# A Helical Minibinder Against a PadR Family Regulator

The target is a PadR family transcriptional regulator from Actinomycetota, possibly a single domain of it.

Target sequence: MSNKQSMHMKGYVLQLFADRGPLWTDAVIDAVEAEYGVSGPYWRGTVRLTLVDLYAGGLLSEQEATVDPERTQGEERVLFKYALTDFGRERMAQSGLATNRGGVPA

Starting binder, 64 residues: MSEEQLIKLRNFLEYEREYIDAAAEFLRREVEAGYLTKEEALEKFREALRSVKKDIEIYLKIYN

Backbone model:
Amino acid sequence: MSNKQSMHMKGYVLQLFADRGPLWTDAVIDAVEAEYGVSGPYWRGTVRLTLVDLYAGGLLSEQEATVDPERTQGEERVLFKYALTDFGRERMAQSGLATNRGGVPA
Amino acid sequence: MSEEQLIKLRNFLEYEREYIDAAAEFLRREVEAGYLTKEEALEKFREALRSVKKDIEIYLKIYN
């Protein structure tokens, strides 16, 4: 295996949604960059590809889309608000990941 | 389309190019590592291109 970060990233991203609920693309990128100590266009693109893959697989749903340059340092980027689906929670449980929204208040 | 709108569109398209470049490199690495077959990587790249098309459609709708 030469792409360990990608494998861990998919699990990390799913856990992020389980812990925090719905998130916009830019918030997911920020979280991944902080967690992995990475930055730059390659990693931003990799996070987007991960989100697209999870959406295509039915693990995430899309709730909204927008362009908001104030959130993206003036960049003209389309952002999506994603949420973990019930199917996504089931797949996480089958893979041994936490499915209780990671810090459910009660 | 105004000159300002063309500048913004170019900025948007550069973001999409960045994504295409990243997707191609990531998928190349996945095939090299044996996590994906070439056929699987090609299908994921087609999905990446569909995402670019979707972004373009949304972007143009917002600025229409």

The binder lays two helices across the target. On the first, Y19, A22 and F26 cover a helical patch formed by target Y42, G45, T46, R48 and L49. On the second, I58 and I62 rest on the target's strands. Binder E16 and D55 form salt bridges with target R48, and residues from both helices surround E76 in a target loop.

All structures and effects of substitutions described here are inferred by computation, not measured. Each step is compared with the baseline, the best design up to that point.

## 1. N11→S/F26→Y

This pair leaves predicted affinity essentially unchanged, and the baseline stands. Binder S11 keeps the asparagine's hydrogen bond to the backbone of target E76. Y26 still covers target Y42, T46 and L49, though no longer S6. Elsewhere, binder F12 reaches target V78 and binder S51 loses its backbone hydrogen bond to target R48. Both sites appear to tolerate a similar side chain.

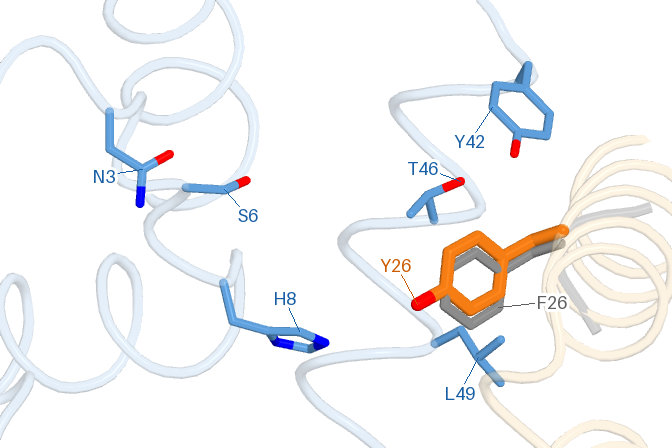
F26→Y beside target S6, Y42, T46 and L49, with the old side chain gray, the new one orange and target residues blue. In every panel, a dashed line is a polar contact in that particular model; some don't hold up in repeat predictions, and the text doesn't count them.

## 2. E18→K/E30→R

These charge reversals are predicted to diminish binding and are discarded. Binder K18 still touches target P41 but cannot replace the glutamate's salt bridge to target R44. Binder R30 trades contact with target N3 for a hydrogen bond to S6. The broken ion pair is a plausible cause, although neither substitution is tested alone.

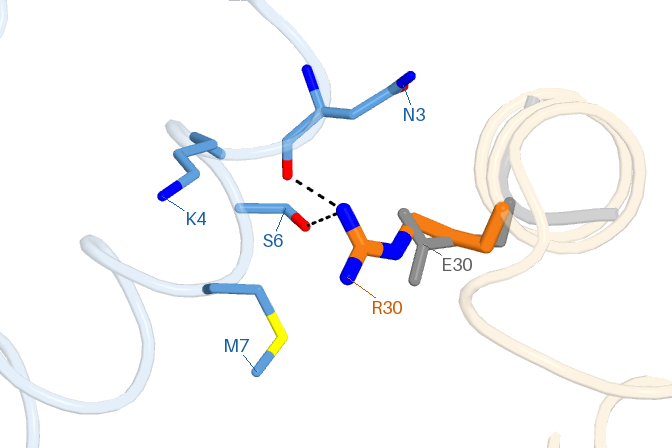
E30→R near target N3, K4, S6 and M7.

## 3. E16→F/A22→R

The result is a large predicted loss, so the baseline stays. No reliable binding arrangement emerges, and only the old contacts offer clues. Phenylalanine cannot reproduce the salt bridge from binder E16 to target R48. Binder A22 lies against target Y42 and G45, where a long arginine probably has too little room.

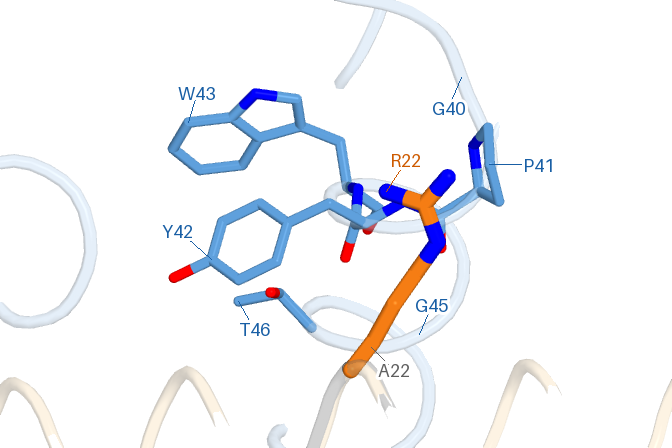
A22→R laid onto the baseline pose, near target P41, Y42, G45 and T46.

## 4. E30→K/I58→V

The predicted effect is neutral, and neither substitution is kept. Binder K30 leaves target N3 and only grazes S6 and M7. Binder V58, one carbon smaller than isoleucine, still contacts target A65, V78 and F80. That a positive charge is tolerated at position 30 hints that E18→K was the costlier half of step 2.

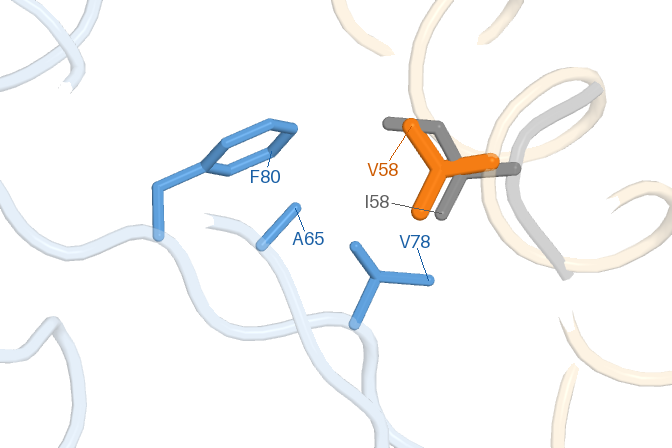
I58→V against target A65, V78 and F80.

## 5. E30→M/Y59→W

Together these are predicted to boost binding, and the variant becomes the baseline. Binder M30 retains target N3 and adds M7, a natural partner for a flexible nonpolar side chain. Nearby, binder A33 now meets target N3 and binder Y35 meets M7. W59 preserves the hydrogen bond to target E76 but loses the tyrosine's packing there. Broader coverage of the target's N-terminal helix may explain the gain, though the two contributions cannot be separated.

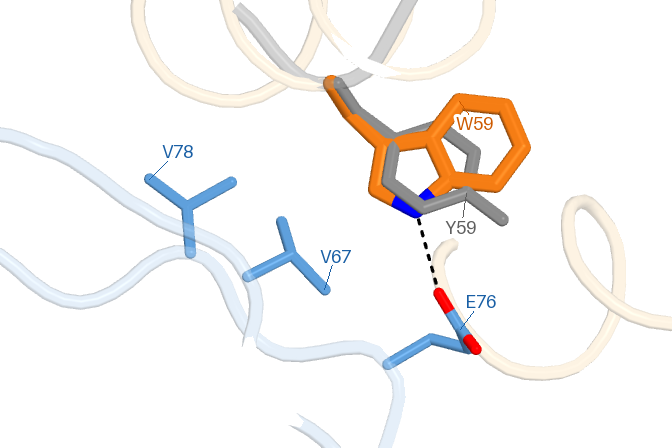
Y59→W near target V67, E76 and V78.

## 6. F12→A/E18→R

Predicted affinity decreases sharply, and the variant is dropped. Its placement on the target is too uncertain for new contacts to be read. Alanine removes the binder ring that lay against target E76, while arginine puts a positive charge where binder E18 paired with target R44. Either could be damaging.

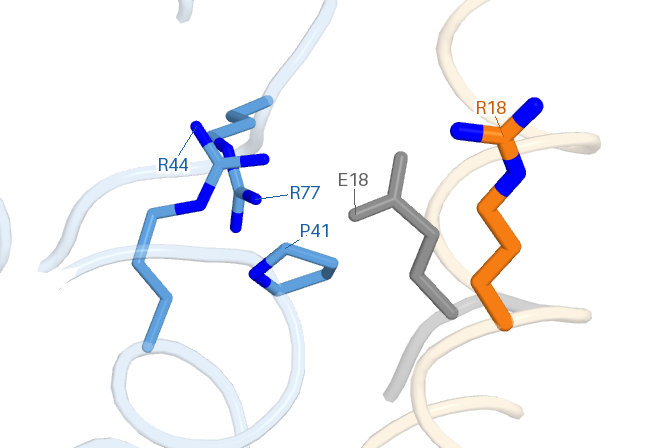
E18→R laid onto the baseline pose, near target P41, R44 and R77.

## 7. Y35→R/W59→K

This combination is predicted to impair binding and is not retained. Binder K59 gains a salt bridge, a backbone hydrogen bond and packing with target E76, and binder R29 gains a hydrogen bond to target Y42. However, binder R35 keeps only target M7, and both it and A33 leave target N3. Binder N11 also loses packing on target E76, and binder S51 its backbone bond to target R48. Exposed polar interactions compete with water and may not repay the removal of two aromatic side chains.

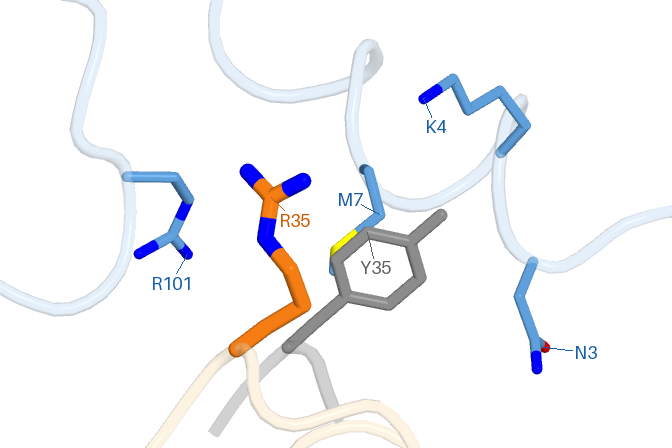
Y35→R near target N3, K4, M7 and R101.

## 8. A33→E/Y63→F

The predicted effect is strongly negative, leaving the baseline in place. Neither new residue holds a steady contact. Binder A33 had touched target N3, while Y63 had packed against target V67 and E76 and hydrogen-bonded to the latter. Binder N11, R29 and S51 also lose contacts. The missing tyrosine hydroxyl may matter, but so may the larger, charged side chain at position 33.

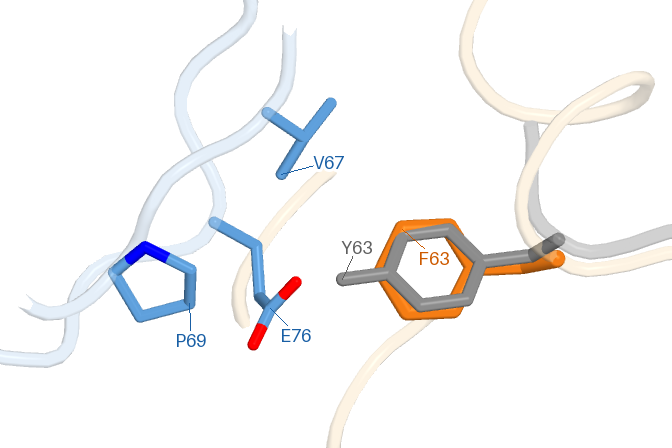
Y63→F near target V67, P69 and E76.

## 9. F26→E/I58→M

Predicted affinity falls steeply, and the pair is rejected. Binder E26 forms hydrogen bonds to target S6 and Y42 and still touches L49, but loses T46. Binder M58 keeps target A65 and V78 but not F80, and binder R29 leaves target Y42. Burying a carboxylate in place of a ring probably costs more than its hydrogen bonds return, and thinner packing on the strands may add to the loss.

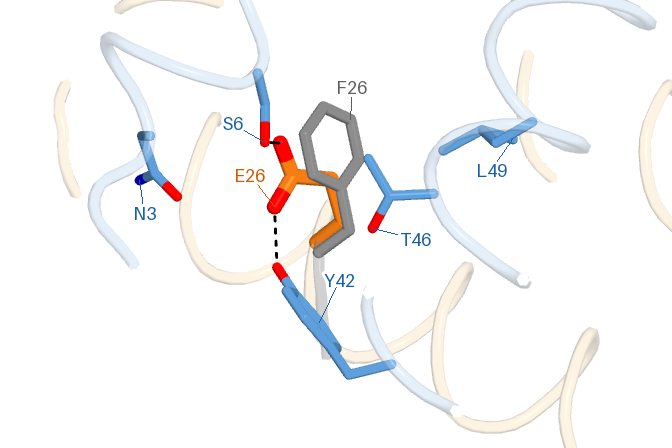
F26→E among target S6, Y42, T46 and L49.

## 10. E18→K/E25→K

A large predicted loss follows, and the baseline is unchanged. Binder K18 leaves target P41 and R44 and merely brushes E62, suggesting that the binder has shifted. K25 loses the glutamate's contact with target Y42, and binder A23, Y35 and W59 lose interactions too. All three variants with a positive residue at position 18 have fared worse, consistent with repulsion by target R44, though each carries a second substitution.

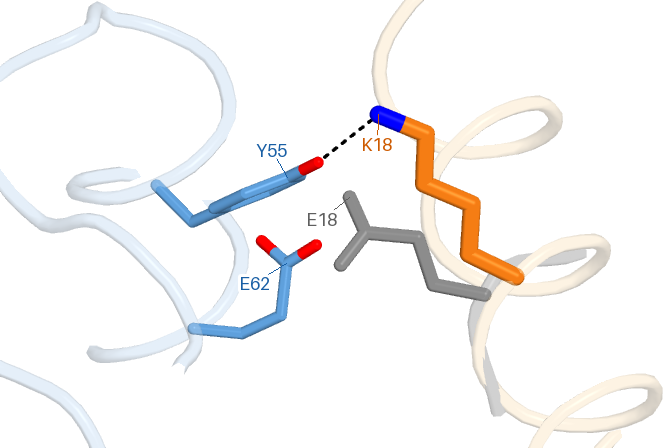
E18→K near target Y55 and E62, with the old binder laid onto the new pose.

## 11. Y19→D/D55→E

These substitutions are predicted to diminish binding greatly and are set aside. Binder D19 gives up the ring's packing on target G45, R48 and L49 for a salt bridge to R77. Binder E55 touches target V78 and F80 but no longer pairs with R48. The salt bridges of binder E16 and E18 disappear as well, along with the backbone bond from S51. Removing a central ring may unsettle the polar network around it.

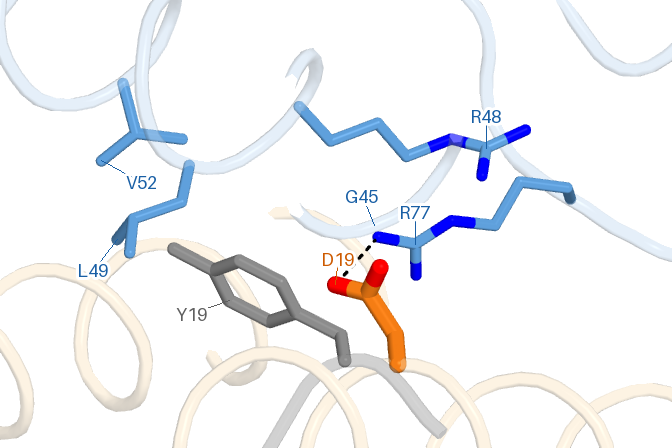
Y19→D near target G45, R48, L49 and R77.

## 12. F26→E/I62→Y

Binding is predicted to be severely impaired, so the baseline holds. The binder adopts a different pose, in which E26 touches only target Y42. Binder Y62 finds no stable partner, whereas isoleucine had rested on target T66 and V67. A second large predicted loss with F26→E strengthens the suspicion that this site disfavors an acid, and leaves the effect of I62→Y unresolved.

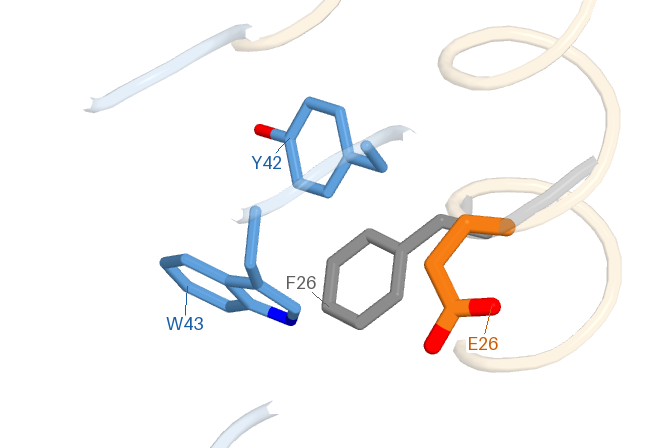
F26→E near target Y42 and W43, with the old binder laid onto the new pose.

## 13. Y15→H/Y19→F

Predicted affinity increases, and both substitutions enter the baseline. Binder H15 lies against target E75 and R77, and binder F19 against target G45, R48 and L49, just as the tyrosines did. The contacts therefore do not explain the gain. Phenylalanine may suit its largely nonpolar site by having no hydroxyl to strip of water, but histidine could equally be responsible.

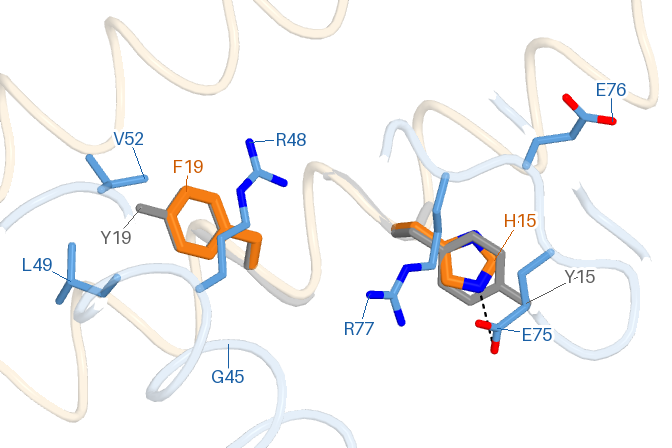
Y19→F and Y15→H beside target G45, R48, L49, E75 and R77.

## 14. Y35→F/S51→A

Predicted binding holds steady, and the pair is not adopted. Binder F35 covers target N3 and M7 as tyrosine did. Binder A51 keeps target V52 but loses serine's hydrogen bonds to R48. Neither hydroxyl seems essential.

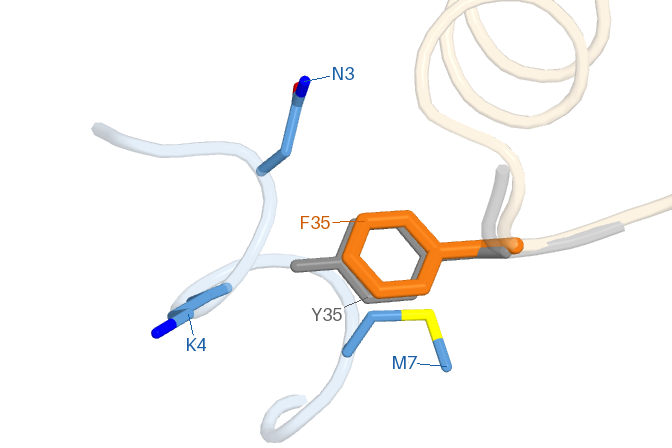
Y35→F against target N3, K4 and M7.

## 15. N11→D/D55→S

There is no appreciable predicted change, and the baseline remains. Binder D11 preserves both packing and the backbone hydrogen bond at target E76. Binder S55 keeps target V78 but gives up the salt bridge to R48, while binder K54 adds packing on target E62. That bridge appears dispensable, which points toward Y19→D as the likelier problem in step 11.

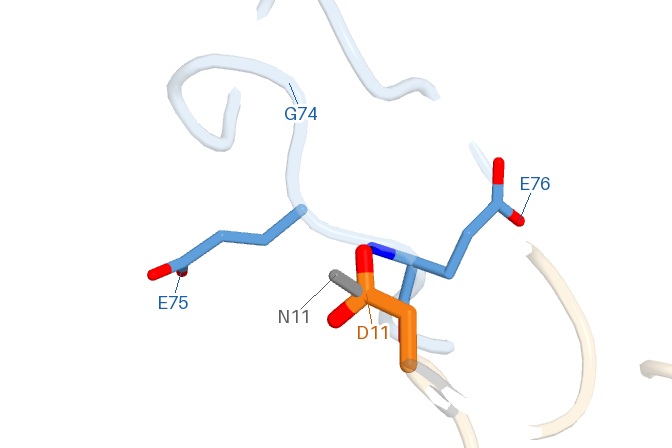
N11→D beside target G74, E75 and E76.

## 16. I7→K/Y35→F

The predicted effect is negligible, and nothing is carried forward. Binder position 7 makes no lasting contact as either isoleucine or lysine. F35 again covers target N3 and M7, supporting the view that the ring matters more than its hydroxyl.

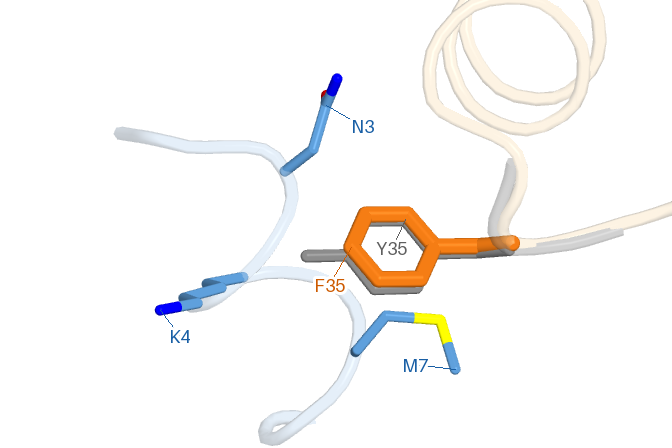
Y35→F near target N3, K4 and M7.

## 17. F19→L/M30→I

This pair brings a predicted loss and is discarded. Binder L19 keeps target R48 and L49 but no longer covers G45. Binder I30 makes only glancing contact with target N3 and M7, and binder S51 loses its backbone bond to target R48. Both replacements are hydrophobic, so shape is the likely issue: leucine lacks a flat face, and isoleucine lacks methionine's reach.

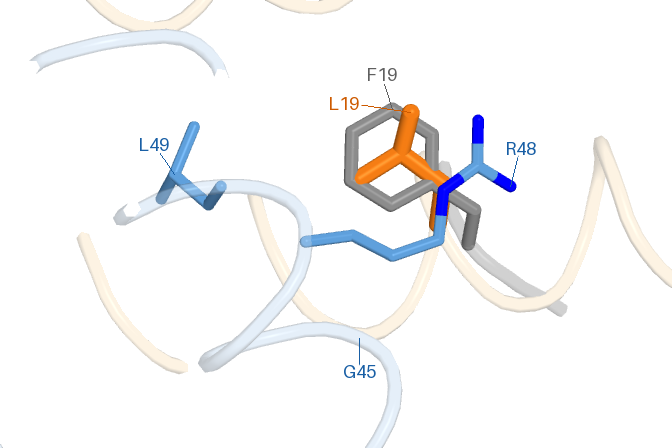
F19→L beside target G45, R48 and L49.

## What the target wants from a binder

The best design overall comes from step 13 and combines Y15→H/Y19→F/E30→M/Y59→W. It has a confidently modelled interface and higher predicted affinity than the starting design.

Final binder: MSEEQLIKLRNFLEHEREFIDAAAEFLRRMVEAGYLTKEEALEKFREALRSVKKDIEIWLKIYN

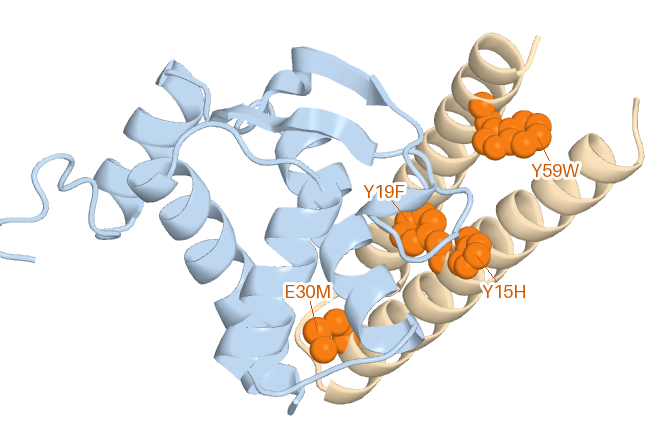
The final complex, with the target pale blue, the binder pale orange and side chains that differ from the start as orange spheres.

Because substitutions came in pairs, preferences at single positions are inferences. The predictions favor aromatic rings at binder positions 19 and 26, over the target patch from Y42 to L49, with a small residue at 22 between them. Around target N3 and M7, they favor methionine at binder position 30, alanine at 33 and a ring at 35. The target's strands suit branched aliphatic residues at binder positions 58 and 62.

Around that core, the predictions favor binder E16 and E18 opposite target R48 and R44. The target loop bearing E76 is best served by rings at binder positions 12, 15, 59 and 63, with the last two able to donate hydrogen bonds. Binder positions 7, 11, 51 and 55 appear more forgiving, although glutamate at 55 accompanied a large predicted loss.

The features to avoid are acids at binder positions 19 and 26, positive charge at 18, bulk at 22, and trading aromatic packing for new salt bridges or hydrogen bonds.